# Mutating a minibinder against a Flavobacterium PepSY-like protein

The starting design was a 63-residue minibinder that laid two helices across the strands and loops of its target, a PepSY-like domain-containing protein from Flavobacterium. All structures and binding effects here were computed rather than measured, and may be mistaken.

Target sequence: MKLHKILTLLFVASSFLANAQQKQKIKKLPPEATTFLEANFKGVEIQEIHKEAEGTTFKYEVKLANGTEVEFNNRGRWKEIESRTLSLPTTMLQPSVGQYISKNYPNAKVTEIKKGVRFNFVKINDAIKLQFDSEGNFYRIYEEN

Starting design: GLTPEERAAYRALARLLDRIADALMRFVRANKGNPDPAVQEAIRRGYRVVDVIEKILSEMDDQ

A model of the two together, with the target as the first chain:
């Protein structure tokens, strides 16, 4: 096989791989995701919805009109919320989370919220990641070793 | 997807990891105020193990 045919096959193959990772703009969300947005971002319009491959499954990525982005898994359960323009509400977590942040970091901007299994993570000022247990109790400041 | 046998194995592993994390978190909470350097090192190791468990459980939950 001549060199240019090998290079052409590699280029075509890499293009197929890139296309397989491409986001798909869609119009609908699972009901659980819609319910979540209505409960926690009432009155904020959905700007865009994308469906994106993730390993052997997929996720939904939602952009709201206020600059908030919400990621849902394939079942419509929220996984991650972020904003670069405003402070996020913590209403999707136990009330004690917001109370802890207001008390200990009264001027902080909530820039990211991530749902785990045993923990939830709240990033403040795009810098400090607070870790709360599943009951909403502060566990620690998350530090990567 | 996963076969029924694979799902059962994942659930059993998740329950085991959950019990281990519970025990470690109880140890950490009970000993957080103890200034003994050996206890503080055990707490740091406990945090690392709980972090690994959280990552594993999160990957299993995404399936």
């Amino acid at each position: 096989m001549k060199l240019h045919k090998i290079l052409t096959l590699l280029f075509v193959a890499s293009s197929f791989l890139a296309n397989a990772q491409q986001k798909q703009k869609i119009k609908k969300l699972p009901p659980e995701a819609t319910t979540f947005l209505e409960a926690n971002f009432k009155g904020v319009e959905i700007q865009e919805i994308h469906k994106e491959a993730e390993g052997t499954t997929f996720k939904y990525e939602v952009k709201l009109a206020n600059g908030t982005e919400v990621e849902f898994n394939n079942r419509g359960r929220w996984k991650e919320i972020e904003s670069r323009t405003l402070s996020l509400p913590t209403t999707m977590l136990q009330p004690s989370v917001g109370q802890y942040i207001s008390k200990n970091y009264p001027n902080a901007k909530v820039t990211e919220i991530k749902k785990g299994v045993r923990f939830n993570f709240v990033k403040i000022n795009d810098a400090i990641k607070l870790q709360f247990d599943s009951e909403g109790n502060f566990y620690r400041i998350y530090e990567e070793n | 997807g996963l076969t029924p046998e694979e799902r059962a194995a994942y659930r059993a592993l998740a329950r085991l990891l959950d019990r281990i994390a519970d025990a470690l978190m109880r140890f950490v909470r009970a000993n957080k105020g103890n200034p003994d350097p050996a206890v503080q090192e055990a707490i740091r190791r406990g945090y690392r193990v709980v972090d690994v468990i959280e990552k594993i459980l999160s990957e299993m939950d995404d399936q």

On the binder's first helix, Asp18, Ala21 and Asp22 gathered around target Arg118, while Met25 lay against target Phe119 and Tyr139. The second helix ran from Tyr47 and Asp51, beside target Arg140, past the target's Gly116 to Arg118 loop, to Asp61 and Asp62, which paired with target Lys79.

Each variant was made from the working design, meaning the best so far, and compared with it. Only improvements were carried forward.

## Asp18 to Glu and Leu57 to Asp

Binder Asp18 held target Arg118 through a salt bridge and a backbone hydrogen bond, and binder Leu57 rested against target Val117 and Arg118. Changing them to Glu and Asp was predicted to weaken binding.

Asp57 stayed against Val117 and formed a salt bridge to Arg118, but Glu18 only grazed that arginine, and binder Asp61 lost its bridge to target Lys79. The new charge pair apparently did not repay these losses.

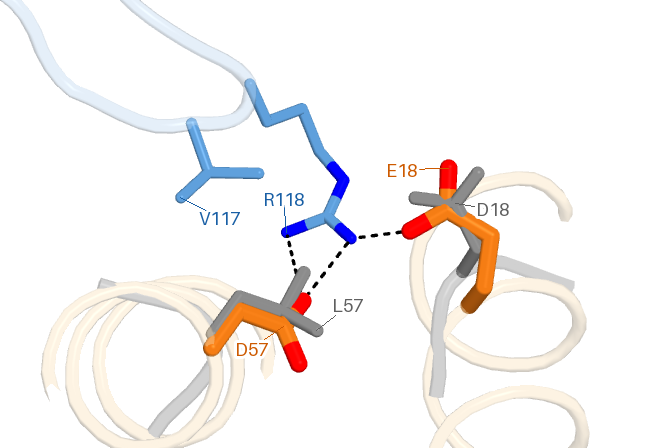
Asp18 to Glu and Leu57 to Asp beside target Val117 and Arg118, with old side chains gray, new ones orange and target residues blue. In every panel, a dashed line is a polar contact in that particular model; the text goes by what most predictions agree on, which may be fewer bonds.

## Asp22 to Ser

Binder Asp22, another salt bridge partner of target Arg118, became a small, neutral serine. Predicted binding was essentially unchanged, and Asp22 stayed.

Ser22 hydrogen-bonded to the same arginine, which may have compensated for the missing charge. Elsewhere, binder Asp61 slipped off target Val117.

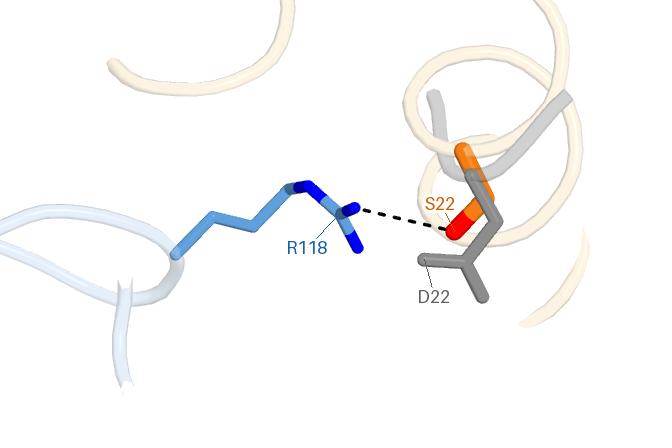
Asp22 to Ser beside target Arg118.

## Asp51 to Tyr and Lys55 to Arg

Binder Asp51 formed a salt bridge with target Arg140, while binder Lys55 just brushed target Tyr142. Replacing them with Tyr and Arg was expected to hurt badly.

The variant could not be placed reliably on the target. Trading a charge pair for a bulky ring is a plausible cause, though the mutations were not separated.

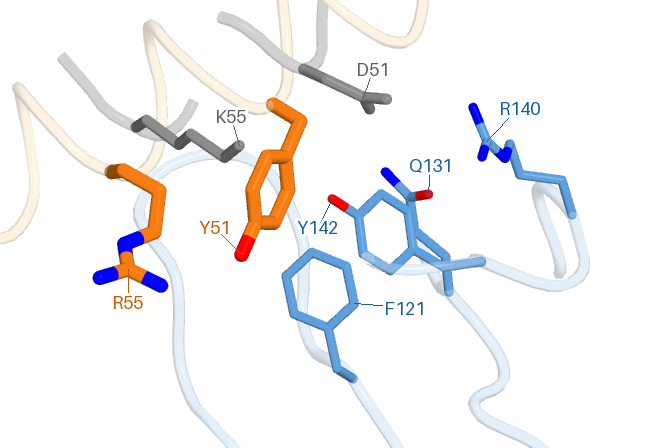
Asp51 to Tyr and Lys55 to Arg near target Phe121, Gln131, Arg140 and Tyr142.

## Arg48 to Lys and Gln63 to His

Binder Arg48 made only glancing contact with target Asn145, and the binder's last residue, Gln63, hydrogen-bonded to target Thr56. Together, Lys and His at these positions were predicted to weaken binding.

Lys48 found no lasting partner, and His63 hardly reached Thr56. The missing hydrogen bond may account for part of the cost.

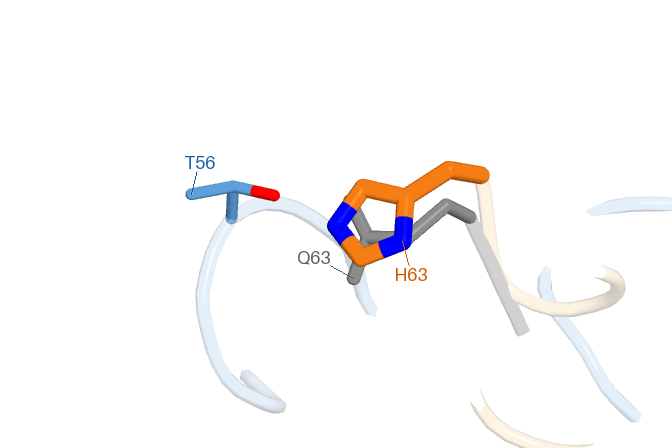
Gln63 to His beside target Thr56.

## Val50 to Ala

Binder Val50, on the second helix, sat against the ring of target Phe119. Trimming it to alanine was predicted to weaken binding sharply.

No dependable bound arrangement emerged. Alanine lacks valine's branching methyl groups, so it probably left a gap in the hydrophobic packing against the ring.

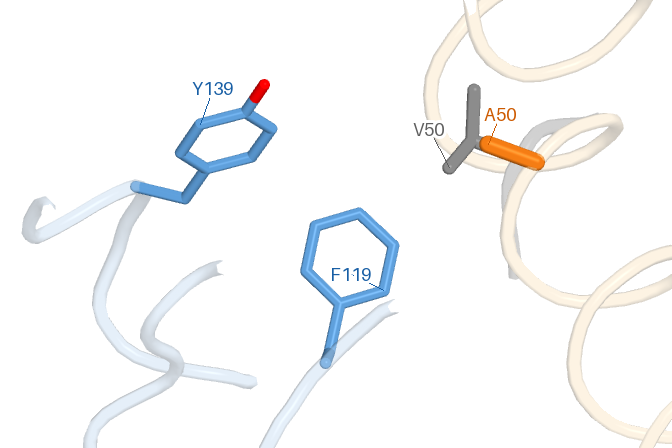
Val50 to Ala near target Phe119 and Tyr139.

## Asp51 to Glu

This mutation lengthened binder Asp51, the partner of target Arg140, by one carbon while keeping its charge. It was expected to hurt severely.

The binder's position became uncertain. Negative charge alone was evidently not enough here, and the salt bridge may depend on aspartate's shorter reach.

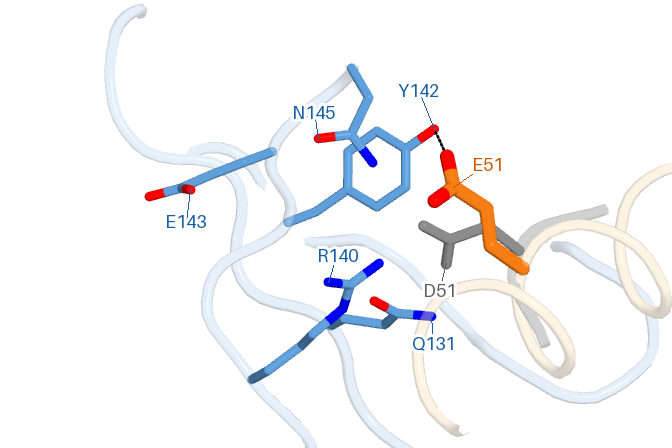
Asp51 to Glu near target Gln131, Arg140 and Tyr142.

## Met25 to Val and Leu57 to Trp

Binder Met25, against target Phe119 and Tyr139, shrank to valine, while binder Leu57, against target Val117 and Arg118, grew to tryptophan. The pair was predicted to weaken binding greatly.

There was no trustworthy complex to inspect. Tryptophan may have crowded the target loop, or valine may have suited the first helix poorly, but neither can be singled out.

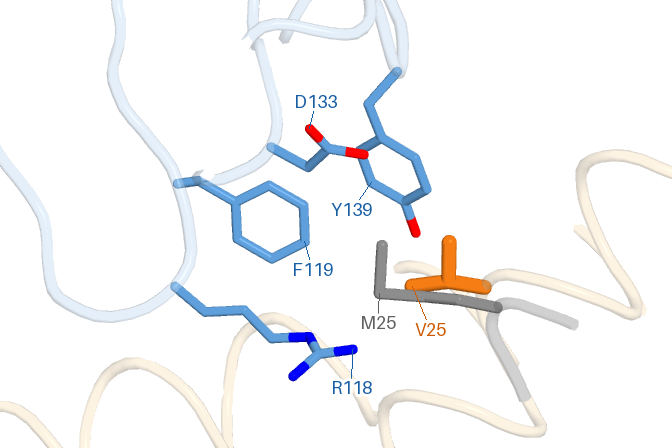
Met25 to Val near target Arg118, Phe119, Asp133 and Tyr139.

## Tyr47 to Glu and Asp61 to Gln

Binder Tyr47 leaned on target Tyr139 and Arg140, and binder Asp61 paired with target Lys79 while touching target Val117. Swapping in Glu and Gln was expected to hurt.

Glu47 gained a hydrogen bond to Tyr139 and a salt bridge to Arg140, and binder Asp51 settled against target Tyr142. However, Gln61 only skimmed its former partners. Binder Asp18 and Leu57 also loosened their hold on target Arg118, and binder Glu54 left target Phe119. Gains at one end of the helix seem to have been outweighed along the rest of the interface.

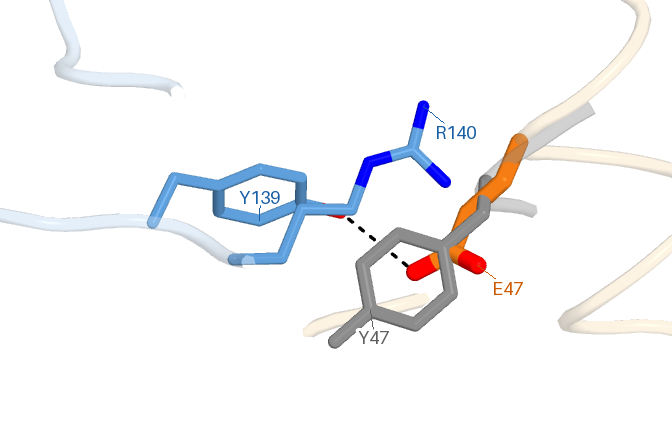
Tyr47 to Glu beside target Tyr139 and Arg140.

## Glu54 to Ser

Binder Glu54 nestled against target Gly116, Val117 and Phe119, hydrogen-bonding to the backbone of target Val117 and Arg118. With serine in its place, binding was predicted to weaken drastically.

The variant had no well-defined position on the target. A carboxylate can grip neighboring backbone NH groups in a loop, and serine was probably too short to substitute.

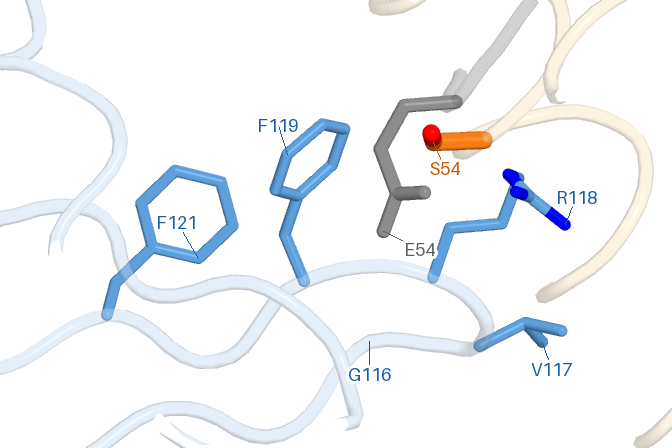
Glu54 to Ser near target Gly116, Val117, Arg118 and Phe119.

## Lys32 to Ser and Leu57 to Ile

Lys32, in a binder loop, scarcely met target Tyr139, whereas binder Leu57 lay on target Val117 and Arg118. Mutating them to Ser and Ile was expected to hurt a great deal.

No reliable complex resulted, so contacts cannot explain the drop. Isoleucine branches closer to the backbone than leucine and may have fitted poorly, but the loop mutation could also be responsible.

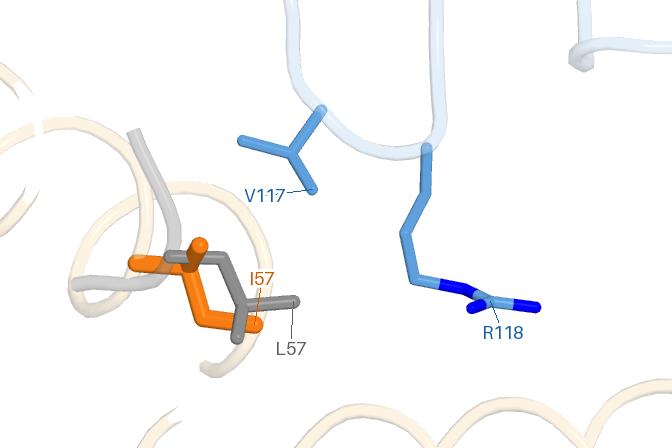
Leu57 to Ile beside target Val117 and Arg118.

## Glu54 to Asp

Here binder Glu54, which reached the backbone of target Val117 and Arg118, kept its charge but lost a carbon. The mutation was predicted to weaken binding steeply.

Again the binder could not be positioned with confidence. Taken with the serine variant, this suggests that the acid needs glutamate's full length to reach the loop.

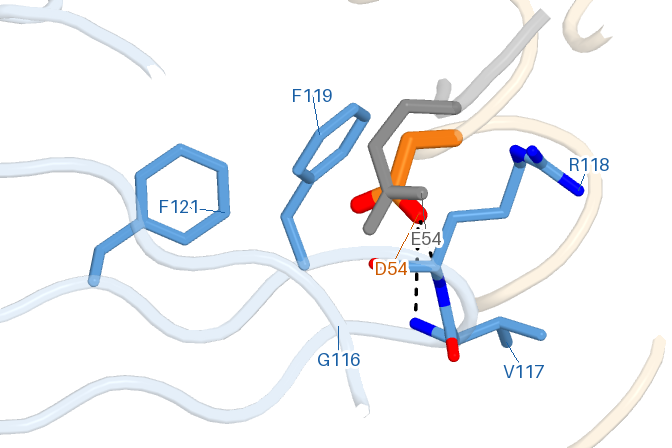
Glu54 to Asp near target Gly116, Val117, Arg118 and Phe119.

## Asp51 to Ile

Binder Asp51, paired with target Arg140, was exchanged for hydrophobic isoleucine. This was expected to hurt heavily.

How the variant would sit was unresolved. Isoleucine cannot form a salt bridge, so it likely left the arginine without a suitable partner.

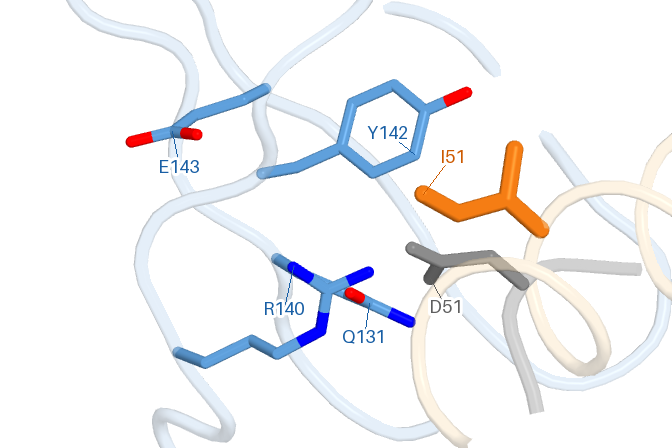
Asp51 to Ile near target Gln131, Arg140 and Tyr142.

## Asp51 to Glu and Ile53 to Ala

This variant lengthened binder Asp51, opposite target Arg140, and trimmed binder Ile53, which had no consistent contact with the target. Binding was predicted to weaken by a wide margin.

As with Glu51 alone, no convincing placement appeared. The longer acid was probably enough to cause this, and Ala53 offered no rescue.

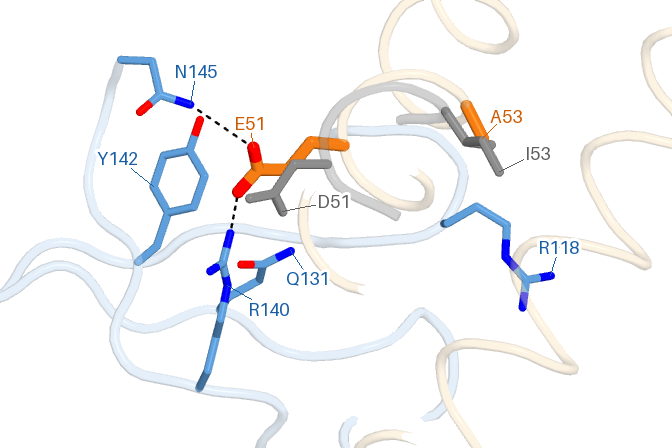
Asp51 to Glu and Ile53 to Ala with target Arg118, Gln131, Arg140 and Tyr142.

## Ser58 to Gln

Binder Ser58, on the second helix, was only just in touch with target Gly116 and Val117. Extending it to glutamine was predicted to strengthen binding, and this variant became the working design.

Gln58 fitted against Gly116. Glycine leaves its backbone exposed, and the longer side chain presumably covered surface that serine could not.

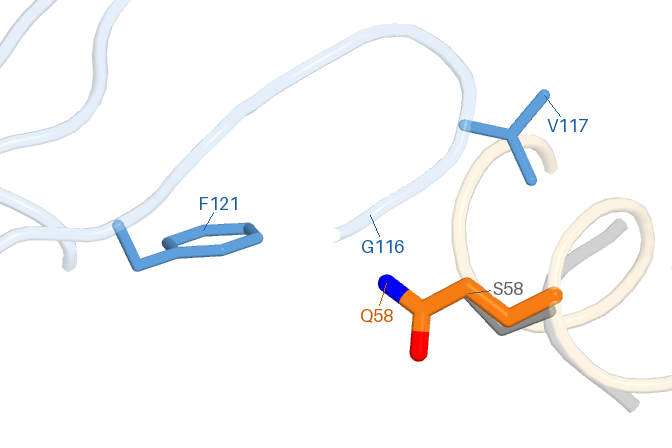
Ser58 to Gln near target Gly116, Val117 and Phe121.

## Met25 to Tyr

With Gln58 in place, binder Met25 still rested on target Phe119 and Tyr139. A tyrosine there was expected to hurt.

Tyr25 kept both contacts and added a hydrogen bond to target Asp133, but distant binder Asp62 lost its salt bridge to target Lys79. The rigid ring may have nudged the whole binder, since the local contacts alone do not explain the result.

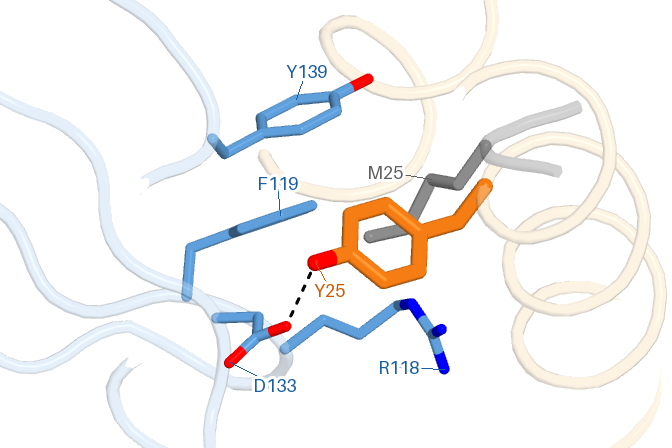
Met25 to Tyr near target Arg118, Phe119, Asp133 and Tyr139.

## Met25 to Thr and Gln63 to Leu

Binder Met25, against target Phe119 and Tyr139, became threonine, and binder Gln63, by now only brushing target Arg75, became leucine. The combination was predicted to strengthen binding greatly, and both mutations joined Gln58 in the working design.

Thr25 made only faint contact with Tyr139, and Leu63 formed a backbone hydrogen bond with Arg75. Binder Leu17 now met target Arg118 and Phe119, binder Ala21 moved from Arg118 to Tyr139, and binder Asp22 gave up its salt bridge. A smaller residue at position 25 may have let the first helix settle differently. Still, neither mutation was tested alone, and similarly sized valine had fared badly alongside Trp57.

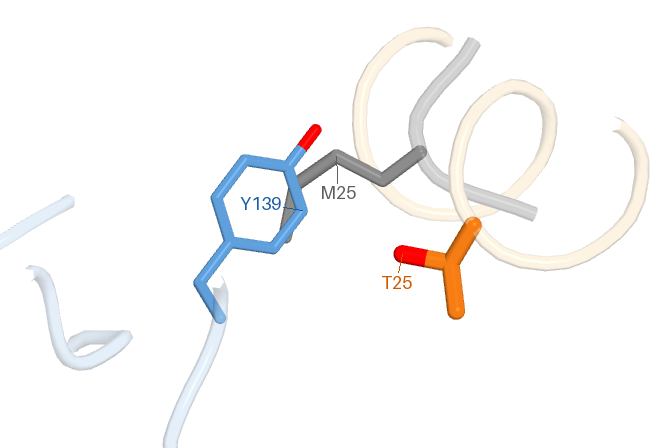
Met25 to Thr beside target Tyr139, with the old binder laid onto the new pose.

## Ala21 to Ser and Asp22 to Ser

Binder Ala21 now touched target Tyr139 and shared a backbone hydrogen bond with it, while binder Asp22 had no regular target partner. Turning both into serine was expected to make little difference, so the working design stood.

Ser21 preserved alanine's contacts and Ser22 remained unengaged, which likely explains the tolerance. Binder Asp18 gained packing against target Arg118, and binder Asp62 was no longer near the target's like-charged Glu54, without a clear net benefit.

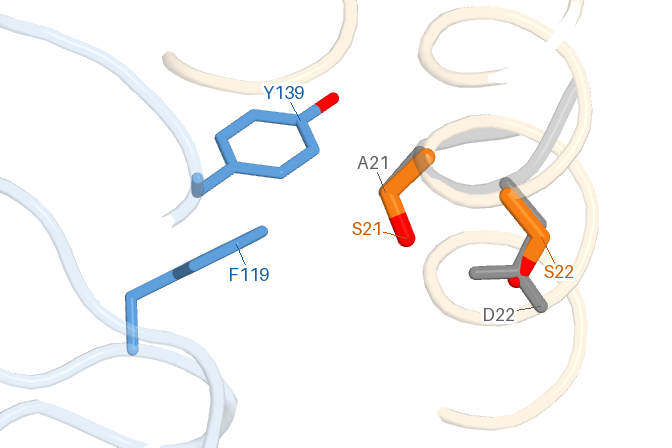
Ala21 to Ser and Asp22 to Ser near target Phe119 and Tyr139.

## Tyr10 to Phe

Binder Tyr10, on the first helix, only grazed target Val117. Removing its hydroxyl to give phenylalanine was predicted to weaken binding.

The binder shifted. Its Leu17 left target Arg118 and Phe119, its Ala21 returned from target Tyr139 to Arg118, and its Asp18 regained a backbone hydrogen bond to that arginine. The hydroxyl may indirectly support the newer helix placement, though the contacts do not show how.

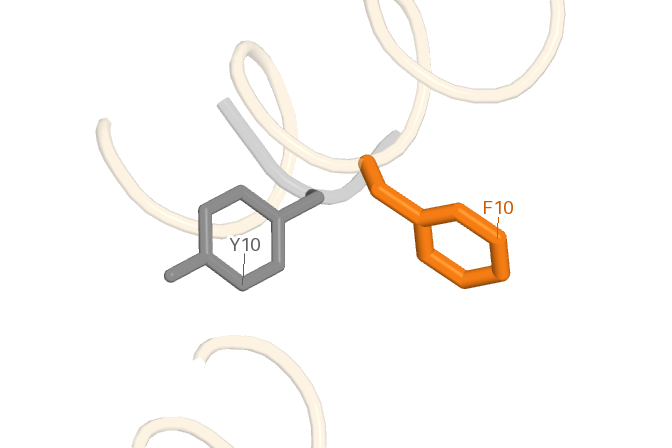
Tyr10 to Phe, with the old binder laid onto the new pose.

## The final design

The best design carried Met25 to Thr, Ser58 to Gln and Gln63 to Leu. It was predicted to bind far more strongly than the starting design, with a confidently modelled interface.

Final sequence: GLTPEERAAYRALARLLDRIADALTRFVRANKGNPDPAVQEAIRRGYRVVDVIEKILQEMDDL

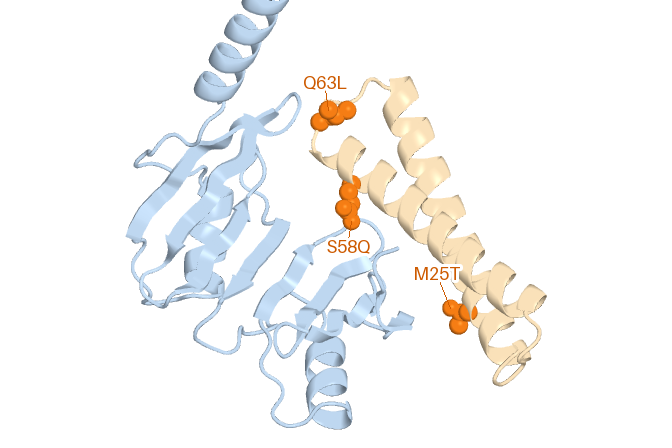
The final complex, with the target pale blue, the binder pale orange and side chains that differ from the start as orange spheres.

## What this target wants from a binder

The predictions favor a precisely fitted second helix on the binder: hydrophobic Val50 against target Phe119, the short acid Asp51 at target Arg140, and the longer acid Glu54 at the backbone of target Val117 and Arg118. Every replacement tried at these positions was very costly, even exchanging one acid for the other.

Around that core, they favor binder Gln58 reaching target Gly116, and Thr25 together with Leu63, a pairing that brought binder Leu17 onto target Arg118 and Phe119. Binder Tyr47, Leu57 and Asp61 look worth keeping, although they were only changed alongside other residues. Binder positions 21 and 22 tolerated serine.

The predictions argue against a bulky tyrosine at binder position 25 and against removing the hydroxyl of binder Tyr10. They also discourage adding a salt bridge or hydrogen bond at the expense of contacts elsewhere in the interface.